Engineer: What surface does this 76-residue minibinder cover? It is set against a DUF1868 domain-containing protein from Macrostomum lignano.

Target sequence: MEQQPHPISPKIDSTGAWSYFPGVTVICPLPAESRRRLESAAERALAAQPTLSRYFAPLPAASYHVTIAGVTKRGRTATRSDWLGTVRAKTAAGWPELADNLRRMQLKPAVVFKRFFSPNASIVGFDVALADESQNQLIEEARRLVCEGGKLPQYQALHCTLGYQYQRIPAAEEQVVKSELAAVQASVRQALLAEPPVMQLEAARLCWYRGMVQFIEWDGRSVPEELVADREVGSSLANYM

Starting binder: MKIIVTKKELIDYFDKEADLYDEIIEIAEKMSNEELLKILAEVFGISNVEIEGEDDGEDDEEGLKYLIKYIRQMLM

Analyst: It covers mostly loops: the target's N-terminal stretch, the region around Arg76, the turn near Ser122 and the run from Lys151 to Ala157. Strand residues such as Ile123 and Tyr164 complete the site. Every structure and outcome here is a prediction, with no measured affinity behind it.

Engineer: The starting binder is our running best. Which way does binding move with the substitutions p.Glu23Ala and p.Tyr66Lys?

Analyst: Sharply downward, in the prediction. Binder Glu23 in helix 2 rests against target Pro5, and Tyr66 in helix 4 hydrogen-bonds to target His6. The mutant has no reliable pose, so I can only infer that its hold on the target's N-terminus suffers.

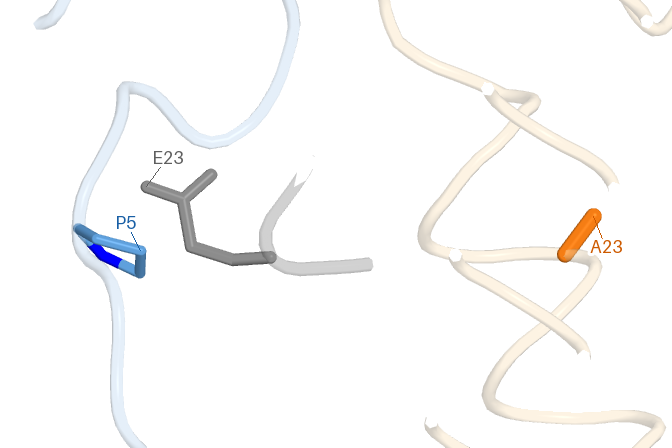
p.Glu23Ala overlaid on the earlier pose near target Pro5, with the old side chain gray, the new one orange and target residues blue. Dashes in these pictures mark polar contacts in a single prediction; the text goes by what most predictions agree on, which may be fewer bonds.

Engineer: Do p.Glu9Lys and p.Tyr13Leu strengthen or weaken the complex?

Analyst: They are predicted to weaken it greatly, leaving no dependable pose. In helix 1, binder Glu9 forms a salt bridge with target Lys151, while Tyr13 lies against target Leu152 and hydrogen-bonds to the Pro153 backbone. Lysine would bring like charges together, and leucine lacks the hydroxyl. Either could be responsible.

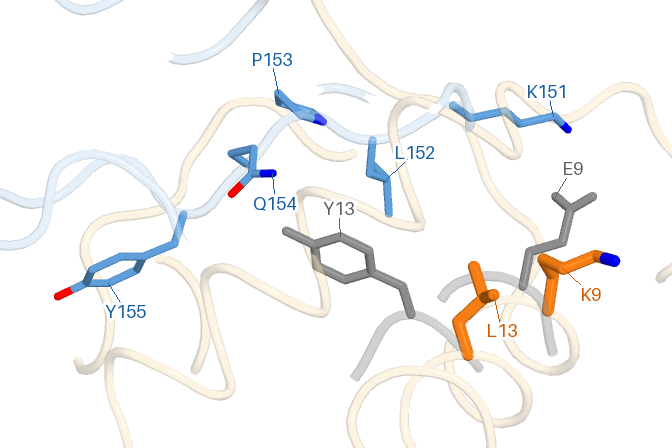
p.Tyr13Leu and p.Glu9Lys overlaid on the earlier pose beside target Lys151, Leu152 and Pro153.

Engineer: What's the likely effect of p.Glu17Tyr, p.Phe44Val, p.Gln73Met and p.Met76Tyr?

Analyst: A predicted gain, making this mutant the running best. Binder Tyr17 keeps its backbone bond to target Lys73 and adds contact with Gln154. Val44, in helix 3, stays against target Tyr155 and adds a backbone bond to Ala157. Met73, in helix 4, gives up glutamine's side-chain hydrogen bonds but still nestles among target Ser9, Ser122, Ile123 and Tyr164. The terminal Tyr76 leaves target Tyr155 but sits against Phe117, Ile123 and His159, surroundings that suit a ring. No single substitution can take the credit.

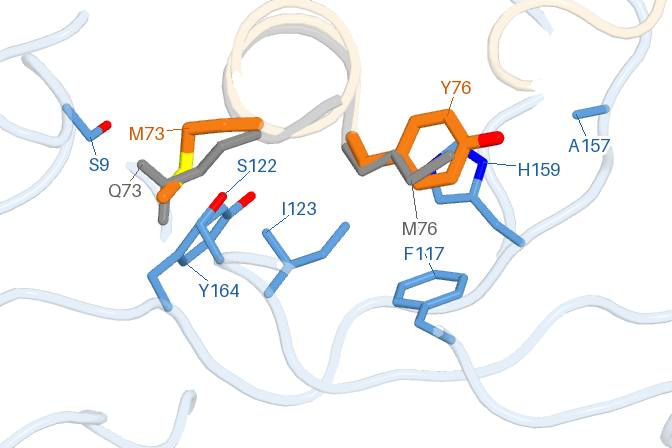
p.Gln73Met and p.Met76Tyr among target Ser9, Phe117, Ile123, His159 and Tyr164.

Engineer: Do p.Ile24Glu and p.Lys65Glu raise, lower or preserve binding?

Analyst: They roughly preserve predicted binding, so neither is kept. Like isoleucine, binder Glu24 in helix 2 touches target His6, and it adds a hydrogen bond. Position 65 in helix 4, previously without a steady partner, grazes target Asn120. Binder Tyr66 stops leaning on that histidine, perhaps offsetting the gains.

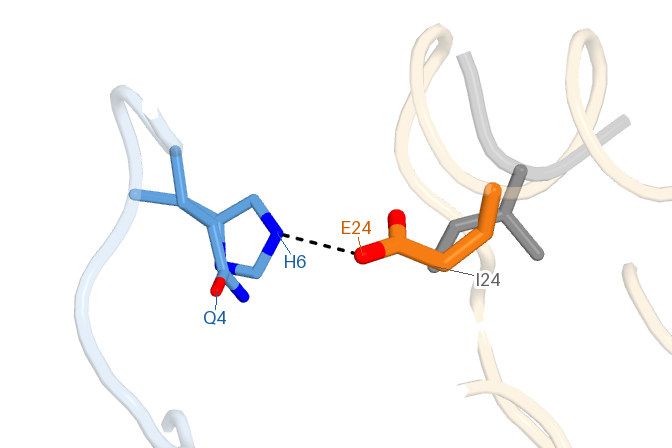
p.Ile24Glu near target Gln4 and His6.

Engineer: What's the effect of p.Asp19Tyr and p.Tyr21Glu?

Analyst: Negative, by prediction, so the running best stands. In the loop after helix 1, binder Asp19 holds target Arg76 through a salt bridge and hydrogen bonds. Tyrosine abandons these for target Lys73, Arg74 and Gly75. Binder Glu21 makes its own bridge to the arginine but loses the ring's contact with target His6, as do binder Ile24 and Tyr66. Relocating the charge apparently doesn't compensate.

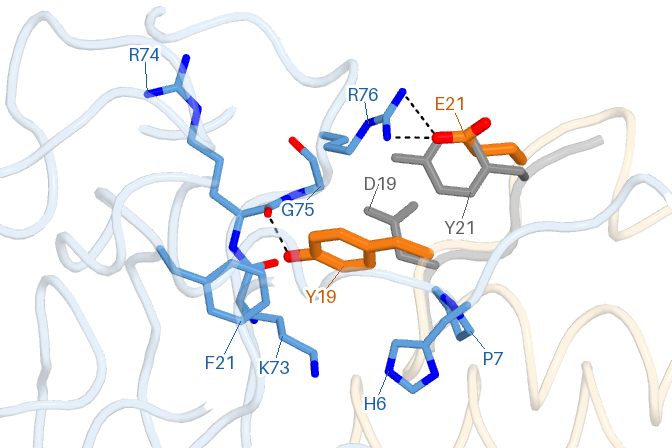
p.Asp19Tyr and p.Tyr21Glu near target His6, Lys73, Gly75 and Arg76.

Engineer: Would a mutant with p.Glu34Lys and p.Lys65Glu lose grip?

Analyst: No, its predicted grip tightens, and it becomes the running best. Binder Glu65 now hydrogen-bonds to target Asn120, whose amide can donate to a carboxylate. Binder Val43 gains a backbone bond to target Ala157, and Leu75 meets target Gln156. Position 34 in helix 3 has no steady contact before or after, so contacts don't explain its role. Since p.Lys65Glu also appears in the neutral mutant, I can't credit it alone.

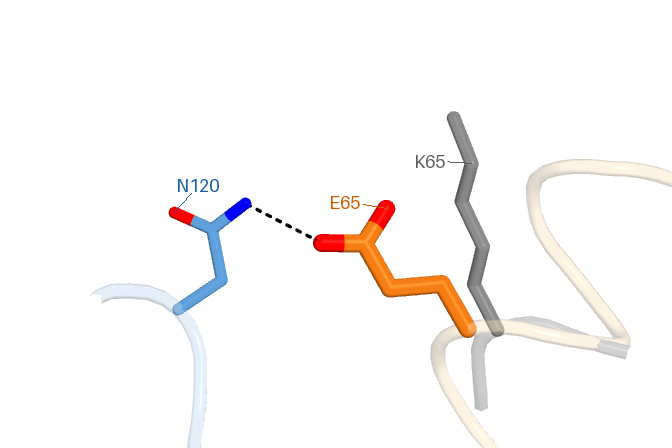
p.Lys65Glu beside target Asn120.

Engineer: Which direction does binding take with p.Tyr70Met and p.Tyr76Gly?

Analyst: Steeply downward, as modelled. Binder Tyr70 in helix 4 rests on target His6, whereas methionine only brushes Ile8. Binder Gly76 keeps the backbone bonds to target Thr161 and Tyr164 but has no side chain to cover Phe117, Ile123, Gln156 and His159. The lost aromatic packing is the likely cost.

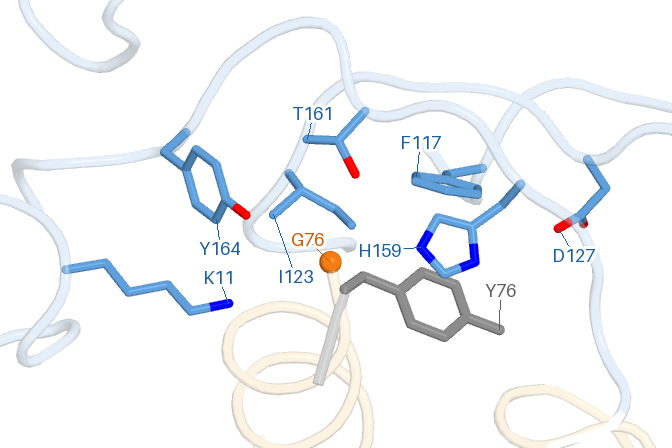
p.Tyr76Gly near target Phe117, Ile123, His159, Thr161 and Tyr164.

Engineer: Is the complex stronger or weaker with p.Leu10Ile, p.Tyr13Trp, p.Glu23Tyr and p.Val44Met?

Analyst: Weaker, in the prediction, and none is kept. Binder Trp13 still meets target Leu152 but loses the hydrogen bond to Pro153. Met44 retains target Tyr155 while losing Pro153 and the Ala157 backbone bond. Position 10 skims target Leu152 either way, and Tyr23 firms up contact with target His6. The losses seem to outweigh that gain.

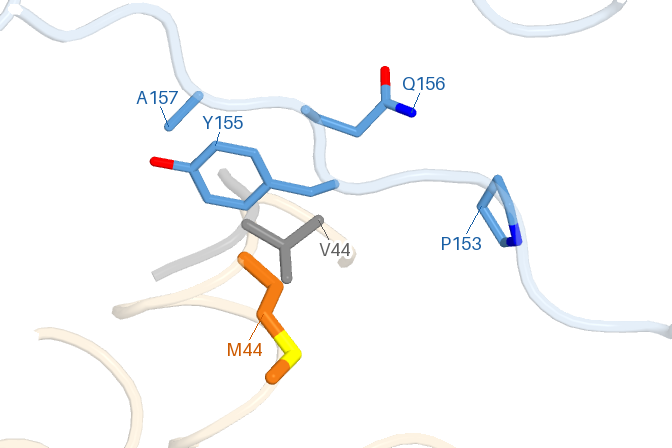
p.Val44Met beside target Pro153, Tyr155, Gln156 and Ala157.

Engineer: What should we expect from p.Ile46Ser and p.Leu75Ala?

Analyst: Likely a loss in predicted binding. Binder Ile46, in the loop after helix 3, lies against target Pro153, while serine finds no lasting partner. At the end of helix 4, Ala75 trades leucine's packing against target Gln156 for a backbone bond. Both remove nonpolar bulk, which probably loosens the fit.

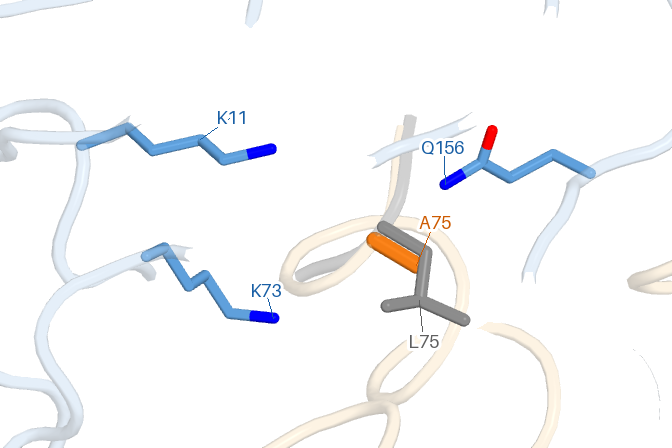
p.Leu75Ala near target Lys11, Lys73 and Gln156.

Engineer: Is binding raised, lowered or preserved by p.Val5Glu and p.Asp19Leu?

Analyst: Predicted binding is greatly lowered, with no trustworthy pose. Binder Val5 in the first strand touches target Leu152, an unwelcoming neighbor for a charge. Leucine at 19 cannot reproduce aspartate's salt bridge to target Arg76. Both are plausible causes.

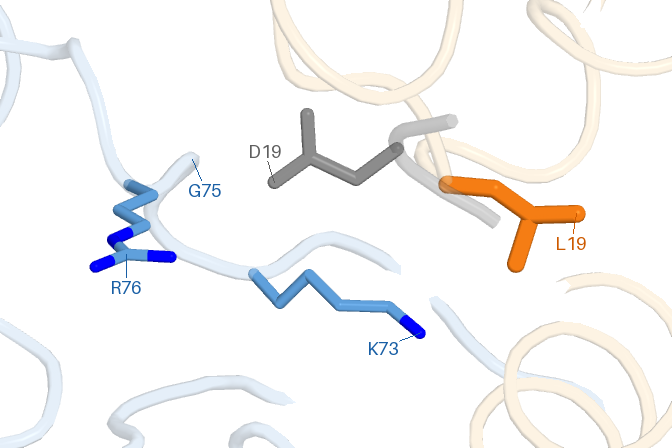
p.Asp19Leu near target Lys73, Gly75 and Arg76.

Engineer: A verdict on p.Leu10Met with p.Tyr13Asp?

Analyst: Negative, and heavily so in the prediction, which settles on no convincing arrangement. Binder Leu10 only skims target Leu152, so I suspect position 13 more. Aspartate has no ring to cover that leucine and cannot ordinarily donate a hydrogen bond to the target's Pro153 backbone.

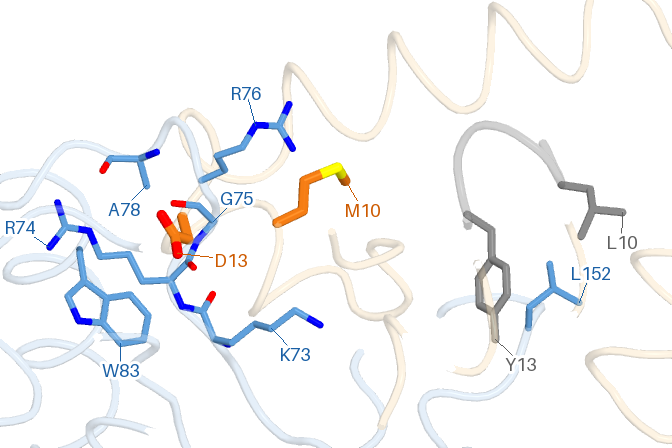
p.Tyr13Asp and p.Leu10Met overlaid on the earlier pose near target Lys73, Arg76 and Leu152.

Engineer: Would the binder lose grip with p.Tyr13Met, p.Glu23Met, p.Val44Leu and p.Met73Leu?

Analyst: Yes, its predicted grip loosens drastically, and its placement is uncertain. Binder Glu23 is marginal at target Pro5 and His6, but Tyr13 and Val44 both engage the target's Pro153 region, and Met73 fits between target Ser9 and Tyr164. Hydrophobicity alone seems insufficient, though the causes can't be separated.

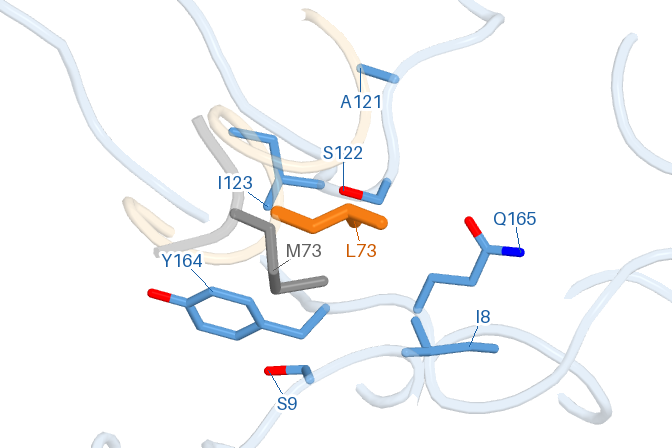
p.Met73Leu overlaid on the earlier pose among target Ser9, Ser122, Ile123 and Tyr164.

Engineer: Up or down for p.Val44Met and p.Met73Glu?

Analyst: Down, as predicted binding deteriorates. Binder Met44 only grazes target Tyr155, Gln156 and Ala157, and the backbone bonds from binder 43 and 44 to that alanine disappear. Glu73 hydrogen-bonds to target Ser9 but loses contact with Ser122 and Tyr164. The longer side chain at 44 may keep the backbones apart, and a charge may suit 73 poorly.

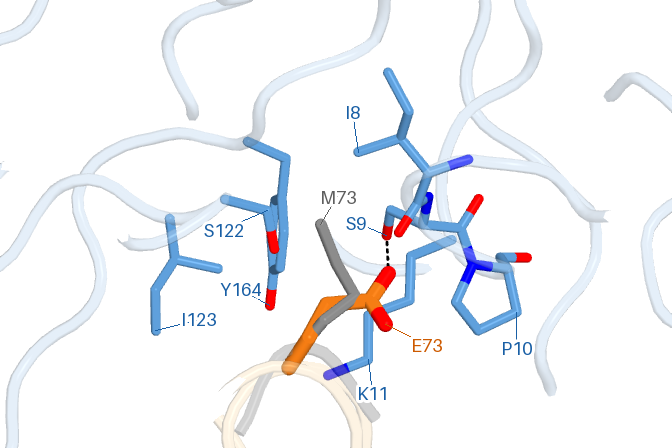
p.Met73Glu among target Ser9, Lys11, Ser122, Ile123 and Tyr164.

Engineer: Do p.Ile24Glu and p.Arg72Lys strengthen the complex or weaken it?

Analyst: They are predicted to strengthen it, giving a new running best. Binder Ile24 now hardly reaches target His6, whereas glutamate presses against it and forms a hydrogen bond. Lys72 in helix 4 has less contact with target Ile123 than arginine does. The histidine bond is a tempting explanation, but it also forms in the earlier neutral mutant, so the partner substitution or background may matter.

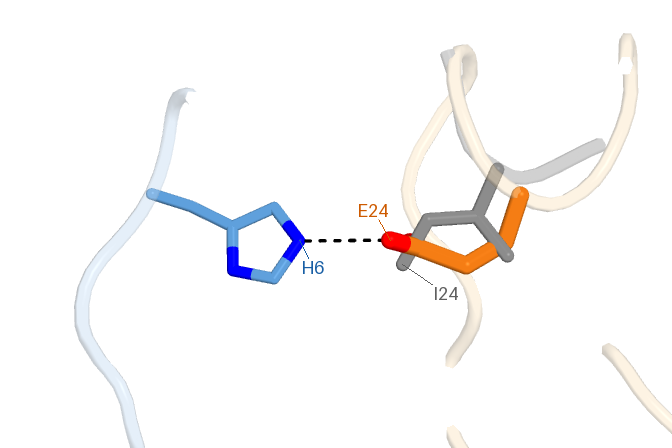
p.Ile24Glu beside target His6.

Engineer: What's the likely result of p.Val5Asp and p.Met73Leu?

Analyst: A large predicted loss, with a shifted pose. Binder Asp5 gives up valine's contacts with target Lys151 and Leu152, and neighboring Ile3 and Ile4 release that lysine too. Leu73 trades target Ser122, Tyr164 and Gln165 for Ile8 and Ile123. An acid at 5 may dislodge the strand, though branching at 73 could contribute.

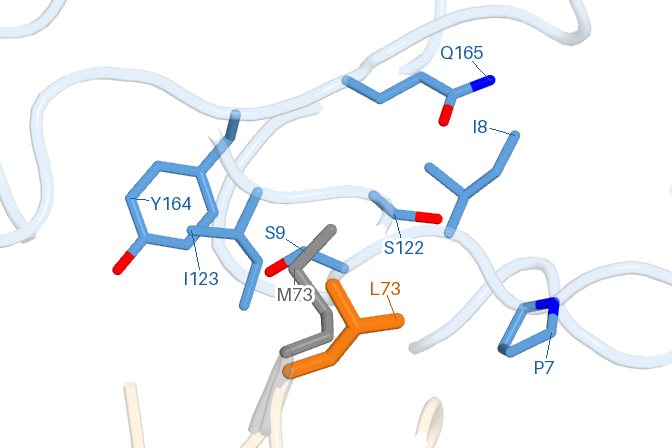
p.Met73Leu near target Ile8, Ser9, Ser122, Ile123 and Tyr164.

Engineer: Do p.Ile4Phe and p.Glu62Asp raise binding, lower it or leave it alone?

Analyst: They lower it greatly in the prediction. Binder Phe4 keeps the strand's backbone bond to target Lys151, while the shorter Asp62 in helix 4 loses glutamate's contact with target Met1. Packing against target Ser122, Pro153 and Gln156 also slips elsewhere. These contacts don't readily explain so large a drop.

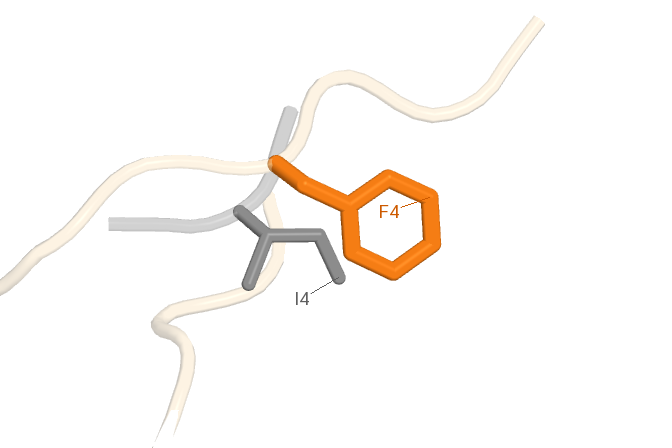
p.Ile4Phe, with no target residue close enough to be drawn.

Engineer: What do p.Tyr21Met and p.Glu24Lys do to binding?

Analyst: Negative is the prediction, so they aren't kept. Binder Met21 stays against target Arg76 and reaches Thr77 but leaves His6. Lys24 loses glutamate's bond to that histidine and puts a positive charge near the arginine, which also loses its bond to binder Leu20. Repulsion and the weaker hold on the histidine probably both contribute.

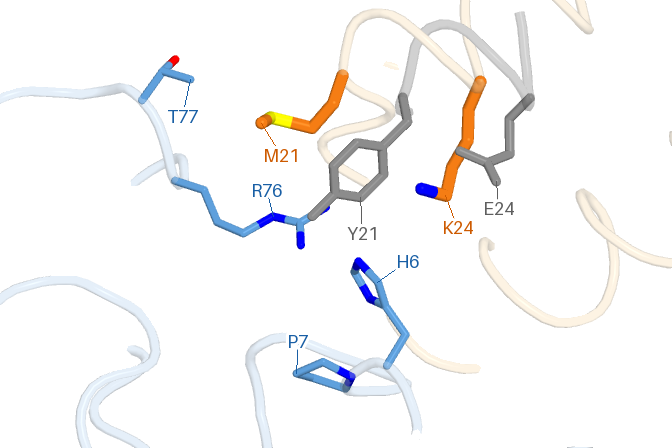
p.Tyr21Met and p.Glu24Lys near target His6, Arg76 and Thr77.

Engineer: Which design comes out best overall?

Analyst: The one carrying p.Glu17Tyr, p.Ile24Glu, p.Glu34Lys, p.Phe44Val, p.Lys65Glu, p.Arg72Lys, p.Gln73Met and p.Met76Tyr. It is predicted to bind far better than the start, with a confidently modelled interface.

Final binder: MKIIVTKKELIDYFDKYADLYDEEIEIAEKMSNKELLKILAEVVGISNVEIEGEDDGEDDEEGLEYLIKYIKMMLY

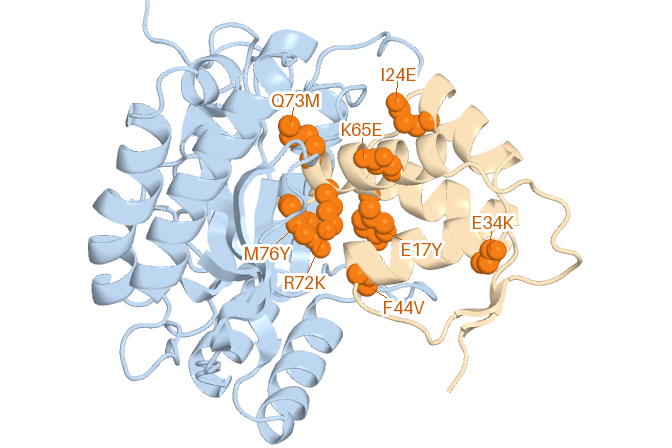
The final complex, with the target pale blue, the binder pale orange and side chains that differ from the start as orange spheres.

Engineer: What does this target want from a binder?

Analyst: Substitutions come in groups, so each preference is an inference. Along the target's Lys151 to Ala157 loop, the predictions favor nonpolar binder residues at 5, 46 and 75, a compact valine at 44, and tyrosine at 13 for both ring and hydroxyl. They favor acids at binder 9, 19, 24 and 65, facing target Lys151, Arg76, His6 and Asn120 respectively, and tyrosines at 21, 66 and 70 around that histidine. At the binder's C-terminus, they favor methionine at 73 and an aromatic side chain at 76 against target Phe117, Ile123 and His159. They disfavor acids at binder 5, positive charges facing target Lys151 or Arg76, longer side chains at 44, and trimming the residues that cover the target's nonpolar patches.